Target, enoyl-CoA hydratase from Actinomadura madurae (possibly one domain of it): MSNWTCGRDGRVAWLSFDRPPDDQVRFDDLVDLRGALTALAPDEDVSVVVLGSARPGGFIGHADRGEIKAMREGGPGRLEEWLTTLLAIEDLPQPVVAAVRGPARGGGCEIALACTFRIAGPQASFCQLEIDRGAMPGAGATQRLPRLIGAGRAAHMIMTGRAVGAAEAQAMGLVDAVIEGPDVAAGMARWAGELASKPRASLVGVKRALLAAQRLPMAEGLRLEQRLFHEVLTAKGERA
Starting binder, a 77-residue minibinder: SLLELYDQMVEAVKNKDFEKAFKYLEEMSKIPPPKYKDKIAKLKFLLKLLAQWAERANKNEPGAFAKYKKTYKMLLN

Predicted starting complex, target first:
Amino acid sequence: MSNWTCGRDGRVAWLSFDRPPDDQVRFDDLVDLRGALTALAPDEDVSVVVLGSARPGGFIGHADRGEIKAMREGGPGRLEEWLTTLLAIEDLPQPVVAAVRGPARGGGCEIALACTFRIAGPQASFCQLEIDRGAMPGAGATQRLPRLIGAGRAAHMIMTGRAVGAAEAQAMGLVDAVIEGPDVAAGMARWAGELASKPRASLVGVKRALLAAQRLPMAEGLRLEQRLFHEVLTAKGERA
Amino acid sequence: SLLELYDQMVEAVKNKDFEKAFKYLEEMSKIPPPKYKDKIAKLKFLLKLLAQWAERANKNEPGAFAKYKKTYKMLLN
Repeated sequence: MSNWTCGRDGRVAWLSFDRPPDDQVRFDDLVDLRGALTALAPDEDVSVVVLGSARPGGFIGHADRGEIKAMREGGPGRLEEWLTTLLAIEDLPQPVVAAVRGPARGGGCEIALACTFRIAGPQASFCQLEIDRGAMPGAGATQRLPRLIGAGRAAHMIMTGRAVGAAEAQAMGLVDAVIEGPDVAAGMARWAGELASKPRASLVGVKRALLAAQRLPMAEGLRLEQRLFHEVLTAKGERA
Repeated sequence: SLLELYDQMVEAVKNKDFEKAFKYLEEMSKIPPPKYKDKIAKLKFLLKLLAQWAERANKNEPGAFAKYKKTYKMLLN
């Protein structure tokens, strides 16, 4: 059975990870996530996908220590599952929201970095601890983090392993909103629902254009933007 | 074979035996041709979603049966 559950709330699909005891992520969990994203991509009734943990005070965890240990000892690795899956998060037509209610560490932080948005509860924190284990981030933090917060702040987080809390993360641009109040989960659902109330074609077009800004030279990105603008402008926006 | 397991999975879905259908998909995932890994992961998610819509339709949730039929078509394609 997959360690991902899907909930539907209007036009929002919730993908909740639950792998006891601490939500460490195995390679097959990434394959399963990629399968879920592939199934959700063509769903015209889904405008926003939210990633999070089934545990109230958590988020998706770091890479499974057993699988990493096996690789250190010469066993076959499957690091391509991390690369391919996080690219699939970026490439999903719909915006993807990381709903971070607790620590996002290592690979869990990297999953959040691949999302379109990061929204945080007041107990959220972000860190890349790999340096303390004689390693480095292997799933995109060295590429995505500096694009979000600048090279100096990214180097500080990655090279020291320091944790960044919700308020600091918002101030530096790592987090797009901090959800306050007595019911953080309800606040996050409201935030995602407000995003999903926007026309789906517009959300999809804007996400693709913004992704292109990170991947293409300026002139090519601007030409793509014009094509997407026309496609969105002429879309009916109707449901079937 | 992989095709035999797929056919058995489809037959289980037709009979709404989602537990049996999941067992066949798990057996398929143990056969490691890399080109089918992503297709099997998609089928596992769709089957889970299909079971959820079946349960909601059995509780007469409006629109759930339409969602079930849509998901069923996606699973078979």

Enoyl-CoA hydratases add water to the double bond of enoyl-CoA during fatty acid breakdown. The site on this one combines helical residues between Asp28 and Leu40, strand residues Trp4 to Arg8 and Leu15, and loop residues Met1, Ser2, Asp45 and Arg78. It therefore offers greasy patches, exposed strand backbone and charges of both signs. The binder covers it mainly with its third helix, while its second and fourth helices reach the edges. Every structure and every outcome below comes from computation; nothing was measured at the bench.

Gln52 sits on the binder's third helix. What does shortening it, p.Gln52Ser, do to the starting design? The edit is computed to be unfavorable. Gln52's side chain hydrogen-bonds to the backbone of target Cys6, whereas Ser52 makes no lasting contact. Binder Lys70 gains a salt bridge with target Asp43, but this does not make up the loss. Serine is probably too short to replace the glutamine here. The starting design remains the parent sequence.

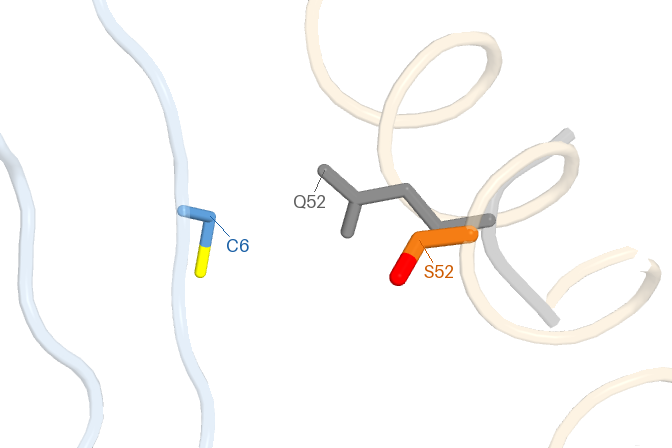
Close-up of p.Gln52Ser, with the old side chain in gray, the new one in orange and target Cys6 in blue. Throughout, dashed lines are the polar contacts of just the one model drawn; the text counts only contacts that most of the models share.

Phe45 lies on the same binder helix. How does the parent sequence respond to a charged residue there, p.Phe45Lys? The modelled interaction gets much weaker. Phe45 nestles against target Cys6, Leu15, Ala36, Ala39 and Leu40; with Lys45, the model no longer settles on a way of docking. The likely reason is that a positive charge is poorly suited to such a greasy patch. Phe45 stays.

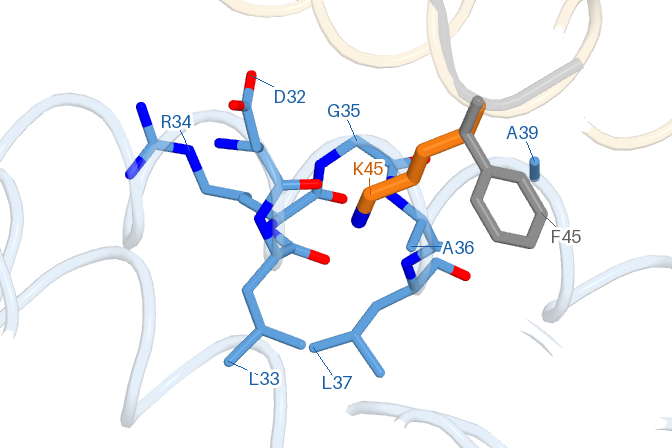
Close-up of p.Phe45Lys, laid onto the earlier design's pose, with target residues Asp32 to Leu37 and Ala39.

What if Lys48, also on the third helix, gives up its charge through p.Lys48Gln? This edit is computed to be favorable. Lys48 hydrogen-bonds to the backbone of target Ser2 and Trp4. Gln48 bonds instead to the backbone of Trp4 and Cys6, and also touches Thr5. A neutral polar side chain appears to suit this stretch of strand. Gln48 is carried forward into the parent sequence.

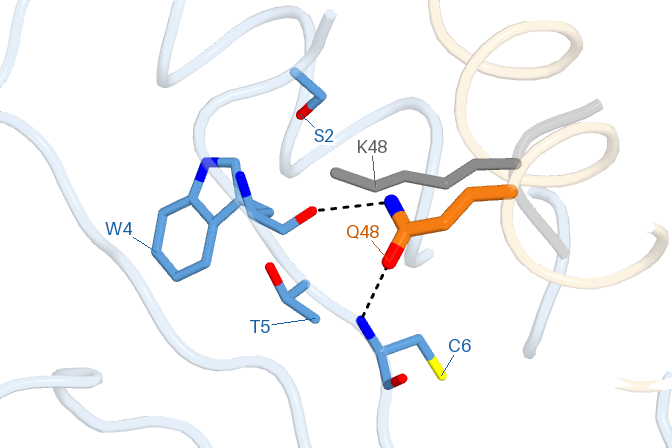
Close-up of p.Lys48Gln with target Ser2, Trp4, Thr5 and Cys6.

Further along the third helix is Arg56. Can an aromatic residue take its place, p.Arg56Tyr? The edit is computed to be neutral. Arg56 hydrogen-bonds to the backbone of target Arg8, and Tyr56 finds no steady partner. Gln48 also trades some of its strand contacts, while binder Lys44 gains contacts with target Met1 and Asp32. Those gains may offset the losses. The parent sequence keeps Arg56.

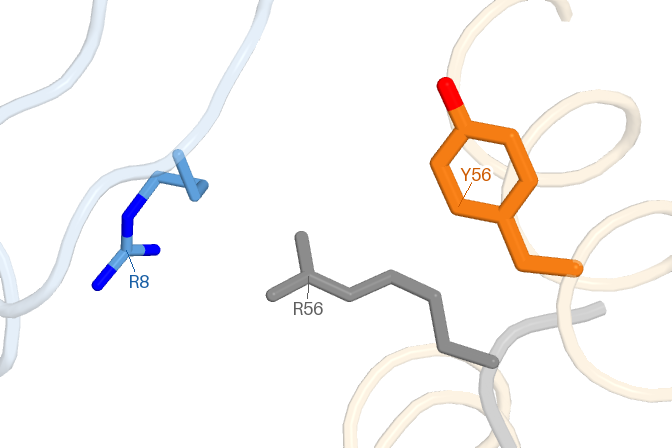
Close-up of p.Arg56Tyr with target Arg8.

Does keeping the positive charge at that position, p.Arg56Lys, change the picture? Again there is no real difference in the modelled interaction. Lys56 also loses the hydrogen bond to the Arg8 backbone, while binder Leu49 now rests against target Cys6. With two replacements costing nothing, the Arg56 bond seems to contribute little. Arg56 is retained.

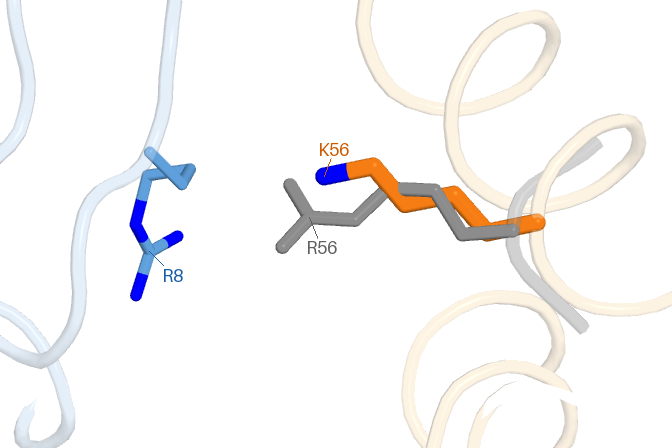
Close-up of p.Arg56Lys with target Arg8.

Lys70 belongs to the binder's fourth helix. What follows from reversing its charge, p.Lys70Glu? The modelled interaction gets weaker. Lys70 forms salt bridges with target Asp43 and Asp45; Glu70 instead places a negative charge near Asp45. Repulsion between like charges is the probable cause, although binder Gln48 and Trp53 lose contacts too. Lys70 stays in the parent sequence.

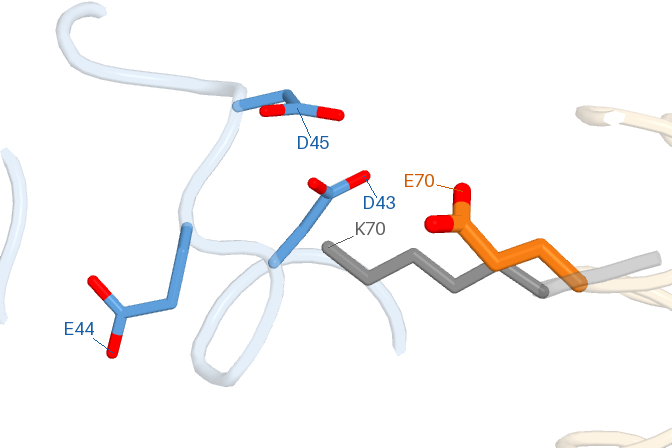
Close-up of p.Lys70Glu with target Asp43, Glu44 and Asp45.

Suppose that charge reversal is joined by two edits on the third helix, p.Leu46Ala/Gln52Asn/Lys70Glu. Where does the trial end up? It is computed to be strongly unfavorable, and no dependable docked arrangement emerges. In the parent sequence, Leu46 covers target Ala39, Gln52 bonds to the Cys6 backbone and Lys70 pairs with Asp43 and Asp45. The reversal at 70 was already unfavorable alone, so it probably contributes, but the shares of Ala46 and Asn52 cannot be separated. None of the three is kept.

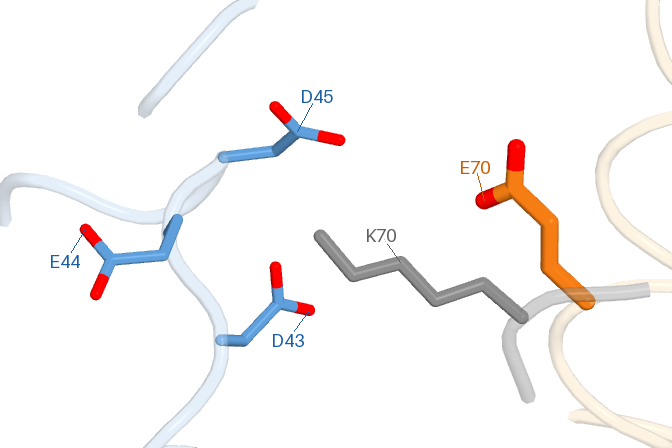
Close-up of p.Lys70Glu from the triple edit, with target Asp43, Glu44 and Asp45.

Phe65 is on the fourth helix. Does it matter if its ring is replaced, p.Phe65Leu? The edit is computed to be neutral. Neither Phe65 nor Leu65 has a steady contact with the target, so the lack of effect is unsurprising. The parent sequence keeps Phe65.

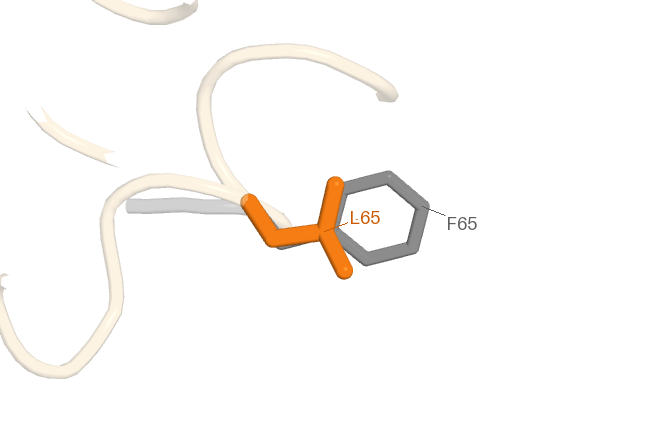
Close-up of p.Phe65Leu, where no target residue is close enough to be drawn.

Leu49 sits on the third helix. How does a swap for another greasy side chain, p.Leu49Met, fare? The modelled interaction stays about as strong. Leu49 only grazes target Cys6 and Arg8, while Met49 settles against Cys6. Elsewhere, binder Phe45 loses target Leu15 and Gln48 loses Thr5. Similar size and greasiness may explain why the two are interchangeable. Leu49 remains.

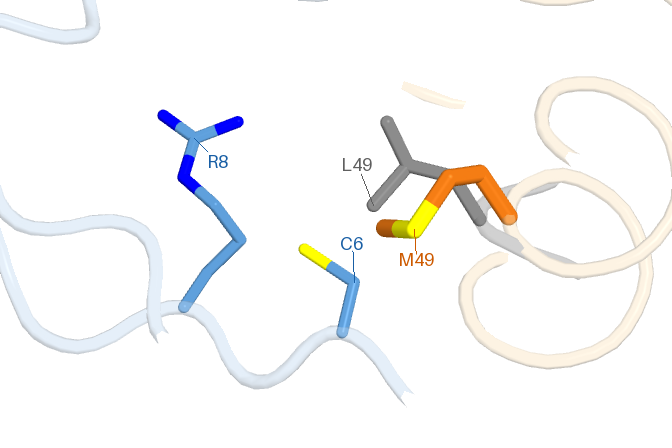
Close-up of p.Leu49Met with target Cys6 and Arg8.

What happens when three third-helix positions change together, p.Ala41Gly/Leu49Arg/Arg56Ala? The trial is computed to be strongly unfavorable, with no trustworthy placement on the target. The parent's Ala41 touches target Val31, Leu49 skims Cys6 and Arg8, and Arg56 bonds to the Arg8 backbone. Arg49 would bring a positive charge near target Arg8, a plausible problem, but the trial does not isolate it. All three edits are dropped.

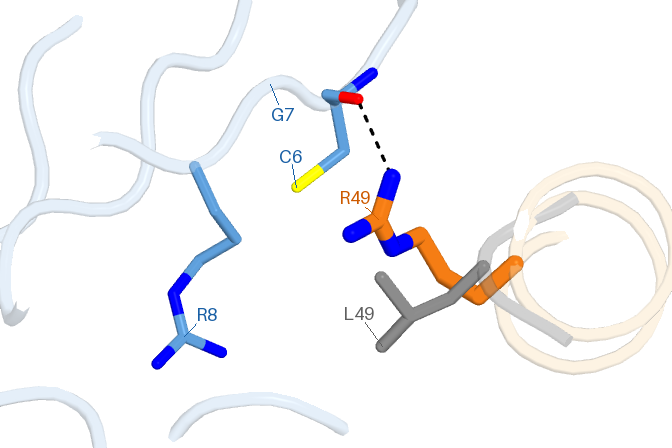
Close-up of p.Leu49Arg from the triple edit, with target Cys6, Gly7 and Arg8.

Back at position 45, what does adding a hydroxyl to the ring, p.Phe45Tyr, bring? It is computed to be favorable. Tyr45 keeps all five of Phe45's partners: Cys6, Leu15, Ala36, Ala39 and Leu40. Binder Gln48, Leu49 and Gln52 also close in on Cys6. Retaining the aromatic ring probably preserves the greasy contact, though the contacts do not show what the hydroxyl itself adds. Tyr45 joins Gln48 in the parent sequence.

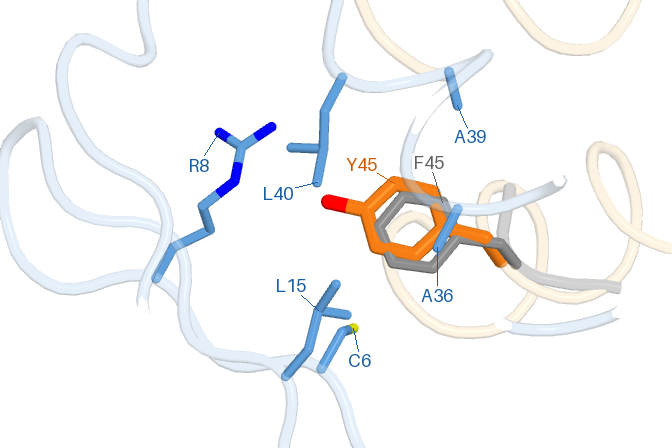
Close-up of p.Phe45Tyr with target Cys6, Arg8, Leu15, Ala36, Ala39 and Leu40.

Can the third helix accept p.Asp38Asn/Ala41Leu/Leu49Tyr all at once? The modelled interaction gets much weaker, and the docked pose is lost. In the parent sequence, Asp38 forms a salt bridge with target Arg34, Ala41 meets Val31, and Leu49 lies against Cys6 and Arg8. Asn38 lacks the charge for that salt bridge, while Leu41 and Tyr49 are bulkier than what they replace. Any of these could be to blame, and the trial cannot say which. The parent sequence is unchanged.

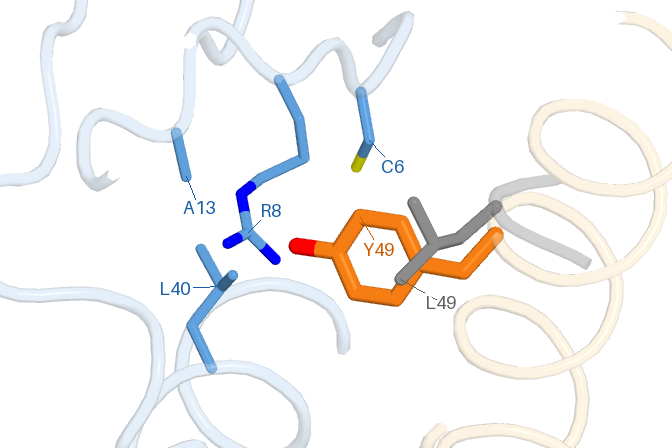
Close-up of p.Leu49Tyr from the triple edit, with target Cys6, Arg8, Ala13 and Leu40.

And if position 38 keeps its negative charge but grows longer, p.Asp38Glu? The edit is computed to be neutral. Glu38 maintains the salt bridge with target Arg34 and touches it more broadly. Nearby, binder Lys37 exchanges a salt bridge with target Glu81 for one with target Asp28, and loses its contact with Val31. Preserving the charge probably preserves the main interaction. The parent sequence keeps Asp38.

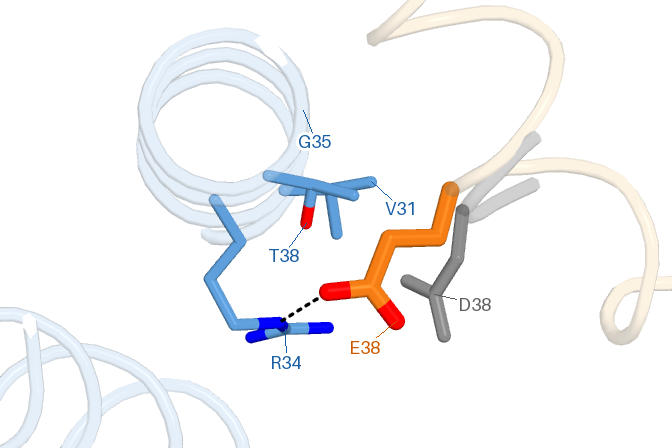
Close-up of p.Asp38Glu with target Val31, Arg34, Gly35 and Thr38.

What if the same edit comes with one in a binder loop and another on the third helix, p.Ile31Phe/Asp38Glu/Lys42Gln? Together they are computed to be favorable. Glu38 holds its salt bridge with target Arg34. Gln42 touches target Gly35 and Thr38, where Lys42 touched Gly35 and Ala39. Binder Lys37 pairs with target Asp28, and binder Lys44 gains contacts with target Ser2 and Asp32. Phe31, like Ile31, has no steady target contact. Since Glu38 alone was neutral, the gain seems to depend on the other edits or on the combination, and the contacts do not settle which. All three enter the parent sequence.

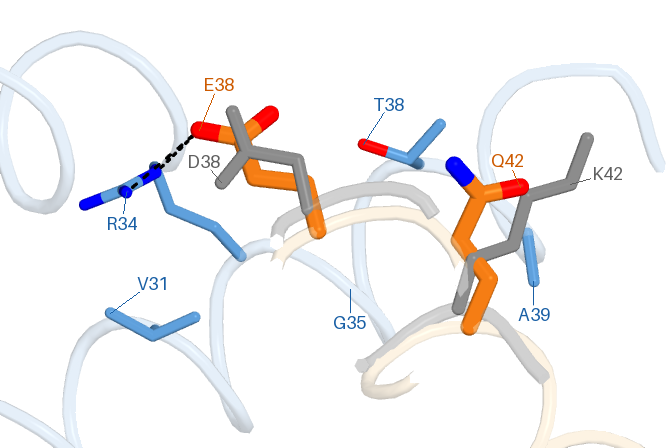
Close-up of p.Asp38Glu and p.Lys42Gln from the triple edit, with target Val31, Arg34, Gly35, Thr38 and Ala39.

How does the parent sequence take p.Glu26Lys/Tyr45Asn/Arg56Lys, which touches the second helix once and the third twice? The trial is computed to be strongly unfavorable, with no reliable pose. Glu26 makes only slight contact with target Met1, Arg56 bonds to the Arg8 backbone, and Tyr45 covers the greasy patch. Lys56 was neutral in an earlier parent sequence. Losing the ring at 45 is a plausible cause, but the trial does not isolate it from the change at 26. None of the edits is kept.

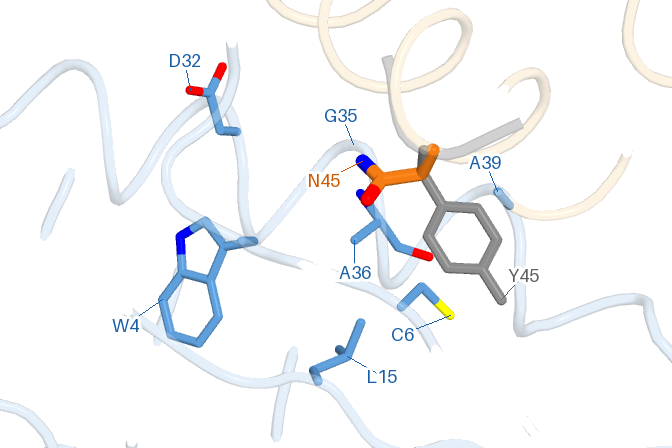
Close-up of p.Tyr45Asn from the triple edit, with target Trp4, Cys6, Leu15, Asp32, Gly35, Ala36 and Ala39.

The best design overall is therefore the parent sequence carrying Phe31, Glu38, Gln42, Tyr45 and Gln48. Its predicted interaction is much stronger than the starting design's, though whether it really binds is unknown.

Final binder: SLLELYDQMVEAVKNKDFEKAFKYLEEMSKFPPPKYKEKIAQLKYLLQLLAQWAERANKNEPGAFAKYKKTYKMLLN

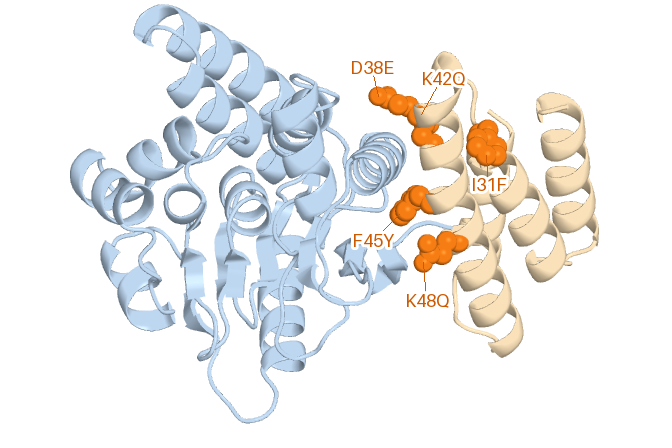
The whole final complex, with the target in pale blue, the binder in pale orange and the side chains that differ from the start as orange spheres.

What does this target want from a binder? The predictions favor an aromatic residue at 45, set among target Cys6, Leu15, Ala36, Ala39 and Leu40: tyrosine ranks above phenylalanine, lysine fares far worse, and asparagine appeared only in a failed combination. Near it, the strand backbone favors glutamine at 48 over lysine, and glutamine at 52 over serine.

Charge should complement the target. Lysine at 70 suits Asp43 and Asp45, and glutamate there is best avoided. An acid at 38 faces Arg34, with aspartate and glutamate about equal; asparagine was tried only in a failed combination. Position 49 accepts leucine or methionine, while arginine and tyrosine remain doubtful because each was tried only alongside other edits. The same caution covers changes to Ala41 and Leu46.

Some positions look forgiving: 56 tolerates tyrosine or lysine, and 65 tolerates leucine. Phe31 and Gln42 belong to a favorable set, but their separate value is unresolved.